# Minibinder design against a bacterial L,D-transpeptidase domain protein

A helical leucine, flanked by acidic residues, marks this site on a bacterial L,D-TPase catalytic domain-containing protein. The starting design, a 70-residue minibinder, lays a helix across it. All structures and binding outcomes here come from computational prediction, not from laboratory measurement.

Target sequence: MISLNISISKQKLNVLDGEKVIKTYPVSTSRFGTGFENGSKKTPTGNFMILEKIGGLEPIFTTFKGRKPAGVWDGKPTDDDLVLSRILWLDDIDNNRNTKDRYIYIHGTNHENLIGTPASHGCIRMNNRDVIELFDLLEIGNKISIIKN

Starting binder: QALVERFFRAYRNPAERERARELLERVRAARASGPGIAADPVLALIVRRRRKRLREAGILEQFDEALREI

Computed backbone of the complex, before any changes:
């Protein structure tokens, strides 16, 4: 059974098969820290699941707007916060915080140079090739734990 | 490599074809390192999940032939 553990303090995502870590990826979570409030730009902690997987048939660097393909990033630097390549949409497992409506994703980014440090506005950013590999490892309903430590 | 090219032609989606090419290159590199794909649990899982999708698409035989050629 594949599951994920995300460490806020370490800025890392572990892929587990049962209890064994089989892969670790660097990530970037919110620069505003952790929290659950709508509009706070914070990354939530707790237990989640993969609600939906989006972009599995798209090329690397596909840009998403409103969870729909909207083009392909040309690689040129921009200050925009682009959602690239894949979207893994998270929701809470056993609580009423309604995380899905905060649109908390694991996704690719145009700011790969910042991966490994808290730089996002709530979502979990990954290198584009990393999120594509992760996407192929996951199924809807796989569990994710996000912890501070 | 004729069997590898036959497998790639079975893909209709160019992005899927590119990912398939990258997967085969990763398998080839893992085999060259000695222990093969079994020593890389991420690669082993990706190959297993890809084989399931390829069986459903009716091109698993072409994939297995490509794997033997490389």
């Amino acid at each position: 059974m594949i599951s994920l553990n995300i460490s806020i303090s370490k800025q890392k995502l572990n892929v587990l098969d049962g209890e064994k870590v089989i892969k670790t990826y660097p990530v970037s979570t919110s620069r505003f820290g952790t929290g659950f409030e709508n509009g706070s730009k914070k990354t939530p902690t707790g237990n989640f699941m993969i609600l939906e997987k989006i972009g599995g048939l798209e090329p690397i660097f596909t840009t998403f707007k409103g969870r729909k393909p909207a083009g392909v990033w040309d690689g040129k630097p921009t200050d925009d916060d682009l959602v690239l390549s894949r979207i893994l949409w998270l929701d809470d497992i056993d609580n009423n915080r309604n995380t899905k409506d905060r649109y908390i994703y694991i996704h690719g980014t145009n700011h790969e140079n910042l991966i490994g440090t808290p730089a996002s506005h709530g979502c979990i950013r990954m290198n584009n090739r990393d999120v594509i590999e992760l996407f192929d490892l996951l199924e809807i309903g796989n569990k994710i734990s996000i912890i501070k430590n | 490599q004729a069997l590898v090219e036959r497998f790639f032609r079975a893909y209709r989606n160019p992005a899927e074809r590119e990912r398939a090419r990258e997967l085969l290159e990763r398998v080839r590199a893992a085999r060259a390192s000695g222990p093969g794909i079994a020593a890389d649990p991420v690669l082993a899982l990706i190959v297993r999940r890809r084989r399931k999708r390829l069986r459903e698409a009716g091109i698993l035989e072409q994939f297995d032939e490509a794997l033997r050629e490389i």

That leucine is the target's Leu137. From the binder's third helix, Val42, Leu45, Ile46 and Arg49 rest against it, while Pro41 meets target Ile22. From the second helix, binder Ala15, Glu16 and Arg19 reach the target loop running from Gly56 to Pro59. Around the edges, binder Glu22, Arg26, Arg49 and Arg50 form salt bridges with target Arg129, Glu133, Glu139 and Asp136, respectively.

Every substitution is in the binder. Each mutant is built on and compared with the baseline, the best design up to that point.

## p.Glu22Lys + p.Pro41His + p.Ile46Leu + p.Arg49Ile

Predicted binding by p.Glu22Lys + p.Pro41His + p.Ile46Leu + p.Arg49Ile trails that of the baseline. The mutant cannot be placed reliably, so only the old contacts offer clues. Lysine at 22 would face target Arg129 with a like charge, and isoleucine cannot reproduce Arg49's salt bridge to target Glu139 or its hydrogen bond to the Leu137 backbone. Positions 41 and 46 also lie in the interface, so no single cause can be assigned.

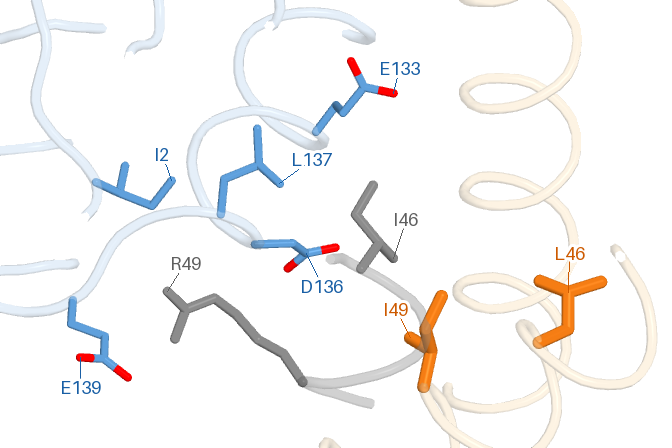
Substitutions p.Arg49Ile and p.Ile46Leu laid onto the earlier pose near target Glu133, Leu137 and Glu139, with old side chains gray, new ones orange and target residues blue. These views use one predicted model apiece and draw its polar contacts as dashes; some don't hold up in repeat predictions, and the text doesn't count them.

## p.Glu16Ile + p.Glu22Ser + p.Ile46Tyr + p.Arg49Met

Against the target, p.Glu16Ile + p.Glu22Ser + p.Ile46Tyr + p.Arg49Met makes for a worse predicted binder. Its position on the target is uncertain. Serine and methionine lack the charges that pair with target Arg129 and Glu139, tyrosine adds bulk beside Leu137, and isoleucine alters the side chain lying against Leu57. Any of these could contribute.

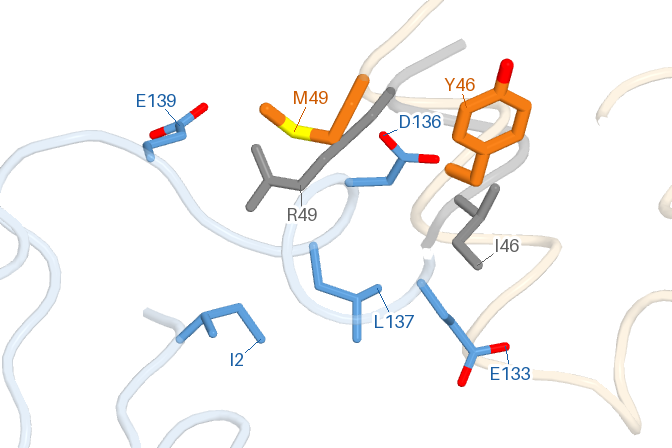
Substitutions p.Arg49Met and p.Ile46Tyr laid onto the earlier pose near target Glu133, Leu137 and Glu139.

## p.Arg49Leu + p.Arg53Leu

The p.Arg49Leu + p.Arg53Leu mutant, set against the baseline, is predicted to be a weaker binder. No dependable arrangement emerges. Binder Arg53 only grazes target Asp136 in the baseline, whereas Arg49 combines packing, hydrogen bonding and charge pairing. Losing Arg49 is therefore the likelier cause, although it is not tested alone.

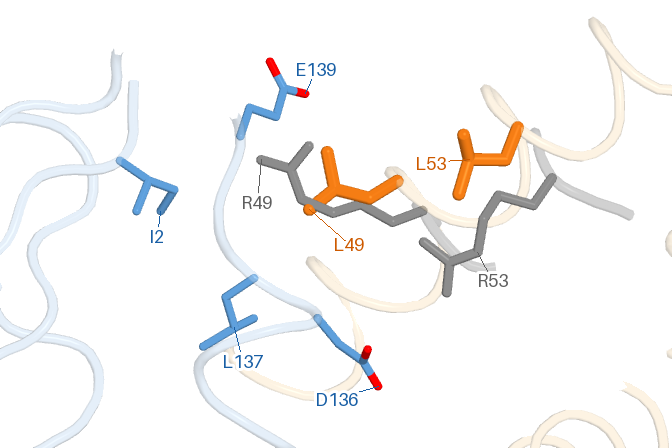
Substitutions p.Arg49Leu and p.Arg53Leu with target Asp136, Leu137 and Glu139.

## p.Leu45Ile

In silico, the affinity of p.Leu45Ile improves greatly over the baseline. Both side chains lie against target Ile2 and Leu137, while the mutant gives up binder Ile46's contact with Glu133 and binder Arg50's salt bridge to Asp136. The contacts do not explain the gain, though isoleucine, branching closer to the backbone, may fit this nonpolar patch more snugly. This mutant becomes the baseline.

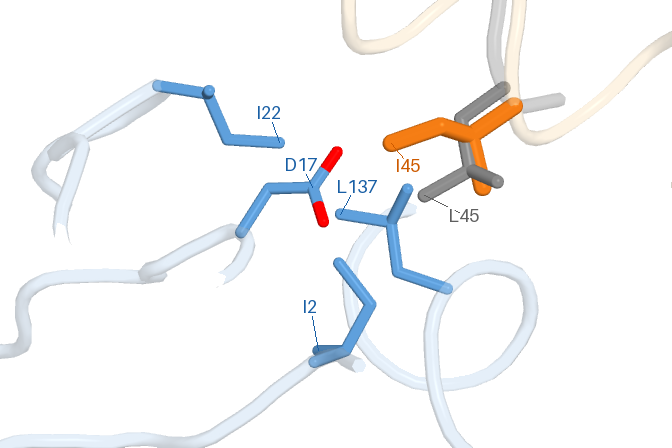
Substitution p.Leu45Ile with target Ile2, Asp17, Ile22 and Leu137.

## p.Asn13Asp + p.Leu24Phe + p.Val27Leu + p.Ala39Arg

For p.Asn13Asp + p.Leu24Phe + p.Val27Leu + p.Ala39Arg, the computed verdict is a severely impaired binder. The complex is too uncertain to interpret. Of the replaced residues, only Asn13 regularly contacts the target, hydrogen bonding from a loop to the Leu57 backbone. Aspartate lacks its amide donor, but the larger side chains elsewhere could also disturb the binder's fold.

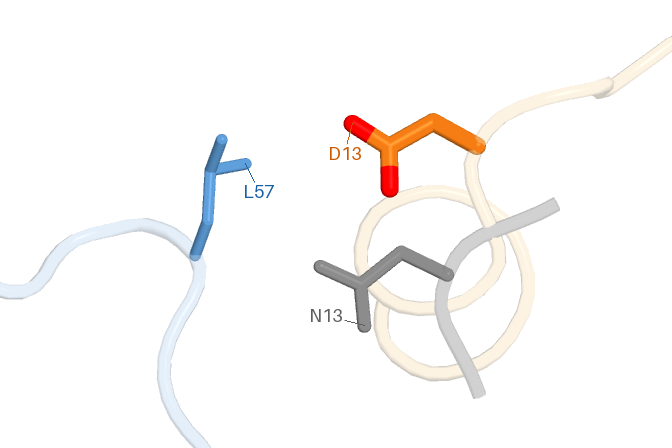
Substitution p.Asn13Asp with target Leu57.

## p.Pro41Thr

The predicted outcome of p.Pro41Thr is a large loss of binding. Threonine still touches target Ile22, as proline does, so the contacts leave the loss unexplained. Proline's rigid, nonpolar ring may set up the beginning of the third helix in a way threonine cannot.

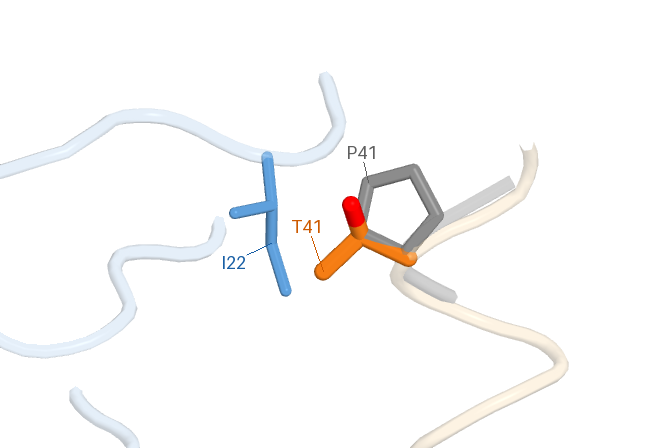
Substitution p.Pro41Thr with target Ile22.

## p.Arg19Tyr + p.Ile45His

Modelled binding by p.Arg19Tyr + p.Ile45His falls far behind that of the baseline. The mutant finds no convincing placement. Histidine would bring a polar ring to target Ile2 and Leu137, while tyrosine replaces the arginine that hydrogen bonds to the target's Gly56 backbone. Their effects cannot be separated.

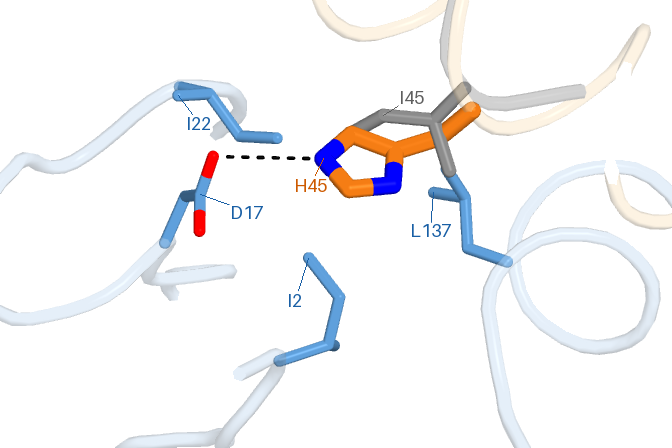
Substitution p.Ile45His with target Ile2, Asp17, Ile22 and Leu137.

## p.Arg19Tyr + p.Ile46Tyr

The p.Arg19Tyr + p.Ile46Tyr pair makes for a much worse predicted binder. Again the complex is poorly defined. Besides the loss of Arg19, a large ring may crowd the spot where Ile46 now meets target Asp136 and Leu137. Either tyrosine could be responsible.

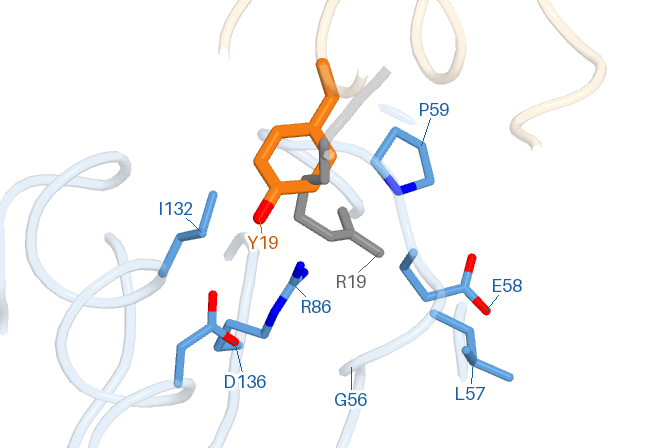
Substitution p.Arg19Tyr laid onto the earlier pose near target Gly56, Arg86 and Asp136.

## p.Arg19Val

The p.Arg19Val mutant is predicted to bind far more weakly than the baseline. Its placement is unreliable, but the change at position 19 is now isolated. Binder Arg19 sits near target Arg86, an apparent charge clash that valine would remove. Valine is also short and has no side-chain donor for the Gly56 backbone, suggesting that arginine's reach and polarity outweigh the repulsion.

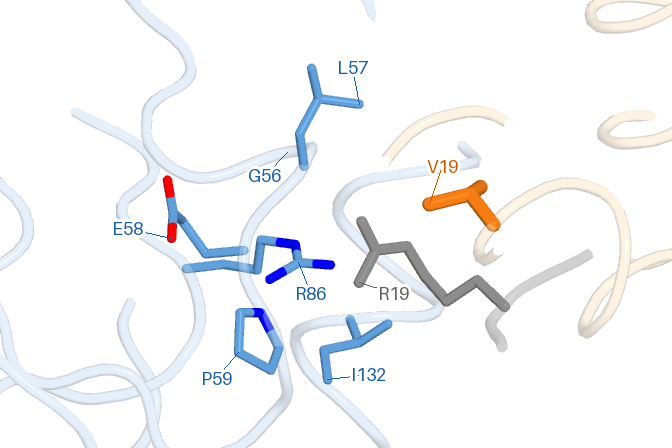
Substitution p.Arg19Val with target Gly56, Arg86 and Ile132.

## p.Phe8Leu

The computed affinity of p.Phe8Leu improves over the baseline. Neither side chain at this first-helix position has a lasting contact with the target, so the effect is presumably indirect, perhaps through the binder's own packing. Leu8 is carried forward, and in this new baseline binder Arg19 pairs with target Asp136 instead of Gly56.

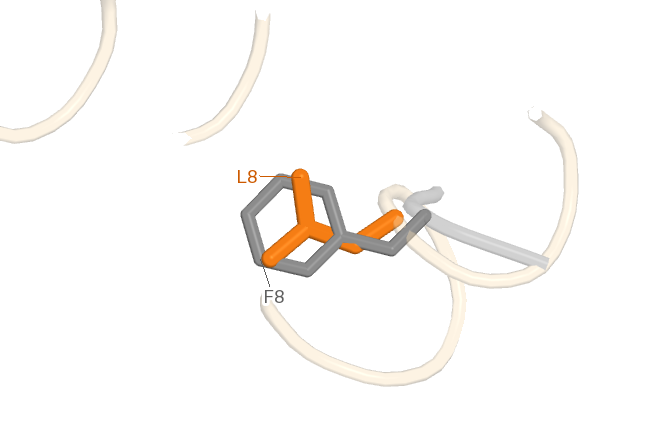
Substitution p.Phe8Leu, with no target residue close enough to be drawn.

## p.Arg19Ile

For p.Arg19Ile, the prediction is a badly impaired binder. No trustworthy complex results. Isoleucine is larger than valine but equally unable to form the salt bridge to target Asp136, so extra nonpolar bulk seems a poor replacement for arginine's charged tip.

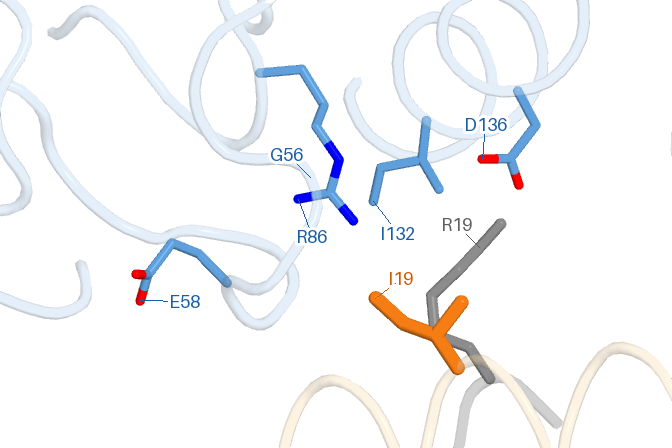
Substitution p.Arg19Ile with target Gly56, Arg86 and Asp136.

## p.Ala2Pro + p.Glu16Asp + p.Ala20Gly + p.Ile46Leu

The modelled outcome of p.Ala2Pro + p.Glu16Asp + p.Ala20Gly + p.Ile46Leu is a gain in binding. Leu46 keeps the contacts with target Asp136 and Leu137 and also reaches Glu133, while the shorter Asp16 stays against target Leu57. Positions 2 and 20 make no persistent target contact, and binder Arg19 loses its bridge to Asp136. Leucine may fit the target helix better, but no substitution can be credited alone. All four enter the baseline.

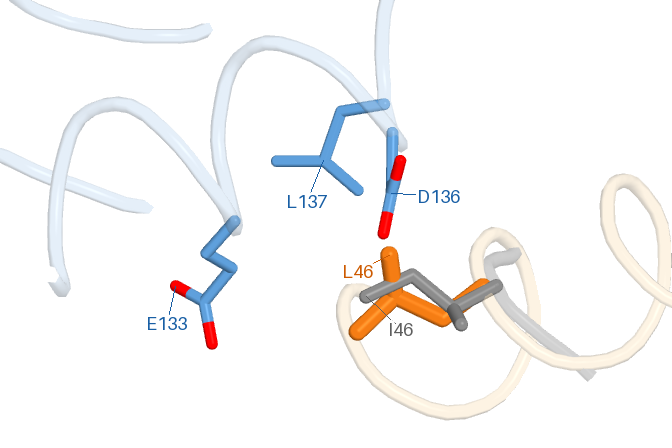
Substitution p.Ile46Leu with target Glu133, Asp136 and Leu137.

## p.Arg19Leu

Predicted binding by p.Arg19Leu trails the baseline by a wide margin. Leucine removes the like charge near target Arg86 but only brushes Ile132, and binder Asp16 leaves target Leu57. Binder Arg50 gains a salt bridge to Asp136 and binder Arg53 a hydrogen bond to the Gly56 backbone, apparently without compensating. Since Arg19 shows neither of its earlier bonds in this baseline, the contacts only partly explain the loss.

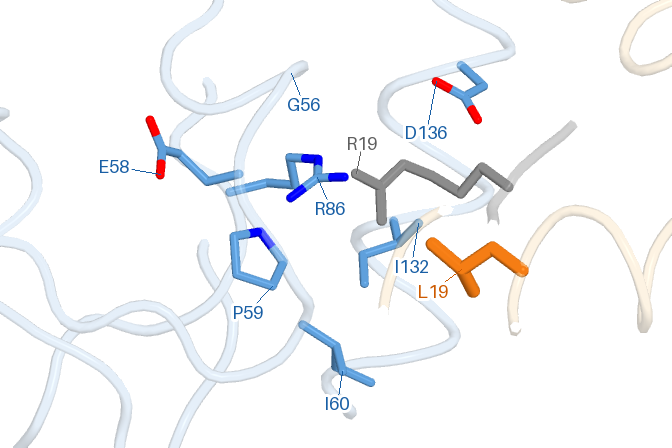
Substitution p.Arg19Leu with target Gly56, Arg86, Ile132 and Asp136.

## p.Arg53Val

Against the target, p.Arg53Val makes for a worse binder in the model. Arginine's light touch on target Leu57 disappears, as does binder Asp16's contact there, although binder Arg19 regains its bonds to Gly56 and Asp136. A long, positive side chain at 53 may help seat the binder beside this acidic site, and valine is also less suited to a helix.

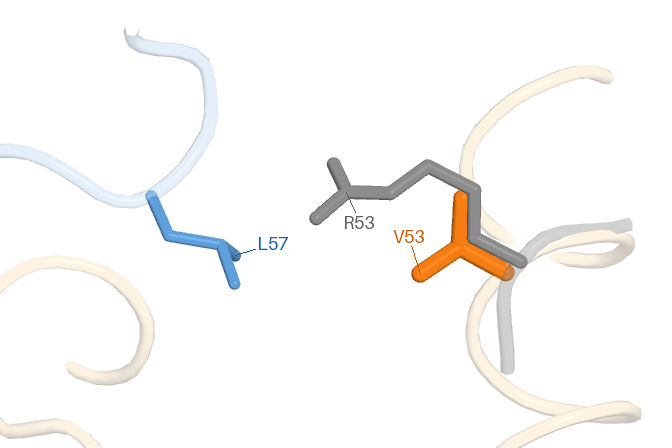
Substitution p.Arg53Val with target Leu57.

## p.Leu46Asp

The p.Leu46Asp mutant is expected to be a far weaker binder than the baseline. It has no well-defined position on the target. Aspartate would replace nonpolar packing on Leu137 with a negative charge between target Glu133 and Asp136, probably incurring both repulsion and the cost of shedding water.

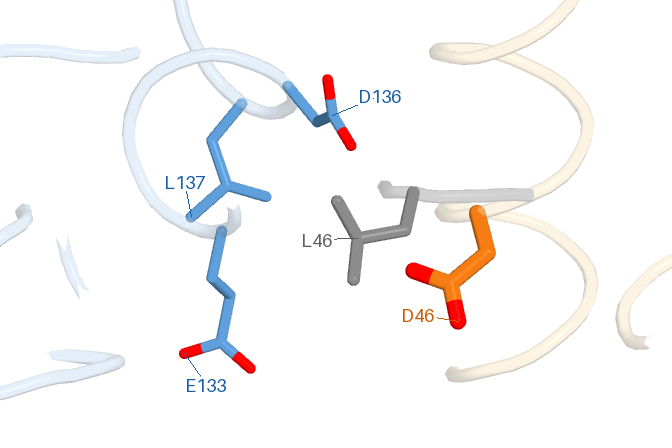
Substitution p.Leu46Asp with target Glu133, Asp136 and Leu137.

## p.Arg19Val on the updated baseline

In silico, the affinity of p.Arg19Val declines steeply on this background too. This time valine can be placed, and it makes only glancing contact with target Asp136. Relief from the nearby Arg86 charge again seems too little to offset losing a long, polar side chain.

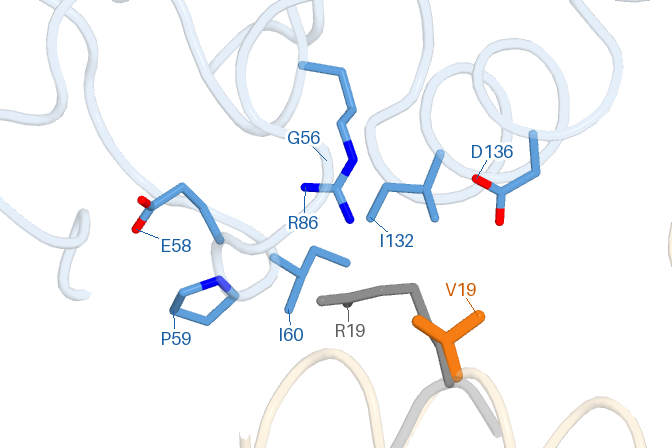
Substitution p.Arg19Val with target Arg86, Ile132 and Asp136.

## p.Arg19Phe

For p.Arg19Phe, the computed verdict is a strongly impaired binder. Phenylalanine does settle against target Ile132, where the baseline arginine shows only its proximity to Arg86. Together with the other replacements, this suggests that nonpolar contact cannot stand in for arginine's positive charge or hydrogen-bonding capacity.

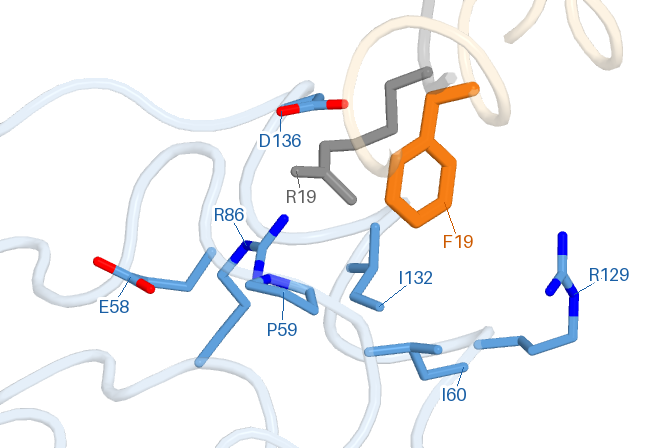
Substitution p.Arg19Phe with target Arg86, Ile132 and Asp136.

## p.Phe7Leu + p.Gln62Arg

The predicted outcome of p.Phe7Leu + p.Gln62Arg is a gain in binding. These positions, in the first and fourth helices, have no sustained target contact before or after, so the interface offers no direct explanation. Altered internal packing or added positive charge might help. Both substitutions are kept.

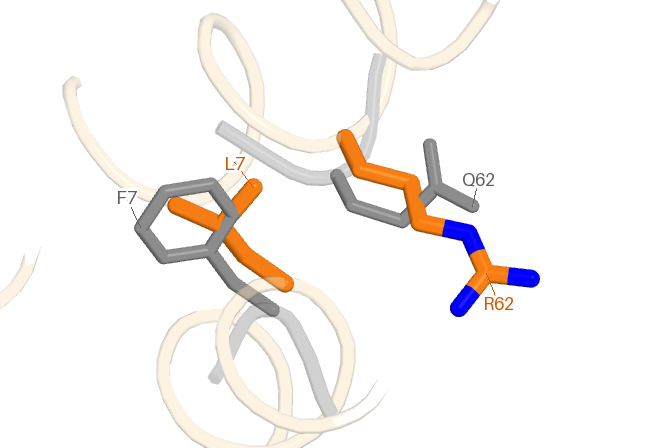
Substitutions p.Phe7Leu and p.Gln62Arg, with no target residue close enough to be drawn.

## The resulting design

The best design overall carries p.Ala2Pro + p.Phe7Leu + p.Phe8Leu + p.Glu16Asp + p.Ala20Gly + p.Leu45Ile + p.Ile46Leu + p.Gln62Arg. It is predicted to bind far better than the starting design, with a confidently modelled interface.

Final binder: QPLVERLLRAYRNPADRERGRELLERVRAARASGPGIAADPVLAILVRRRRKRLREAGILERFDEALREI

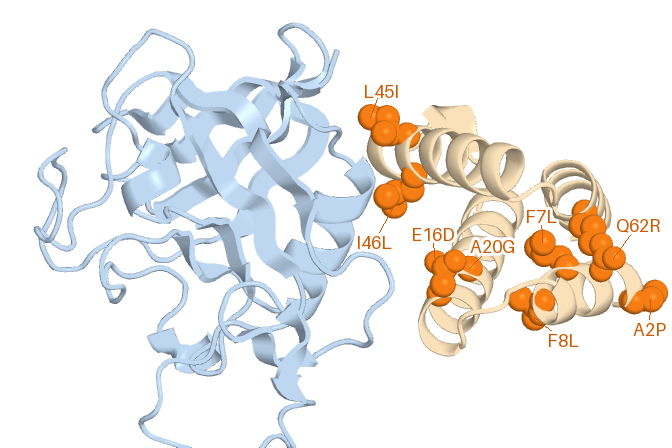
The whole final complex, with the target pale blue, the binder pale orange and side chains that differ from the start as orange spheres.

## What the target favors

The predictions favor a nonpolar center over target Ile2, Ile22 and Leu137, supplied by binder Pro41, Val42, Ile45 and Leu46. Shape appears to matter: isoleucine is strongly preferred to leucine at 45, whereas the evidence for leucine at 46 comes only from a combined mutant.

Around that center, they favor long, positive side chains. In the final model, binder Arg26 pairs with target Glu133, and binder Arg49 and Lys52 with Glu139. Arg49 also hydrogen bonds to the Leu137 backbone, and every mutant lacking it fares worse, though each carries other changes.

Along the target loop, binder Ala15 meets Pro59, Asp16 rests on Leu57, and Asn13 and Arg19 hydrogen bond to the backbones of Leu57 and Gly56, respectively. Arg19 is worth keeping despite its closeness to target Arg86. Away from the interface, leucine is favored over phenylalanine at binder position 8.

The predictions argue against threonine at 41, a negative charge at 46, valine at 53 and, most consistently, a nonpolar or aromatic side chain in place of the binder's Arg19.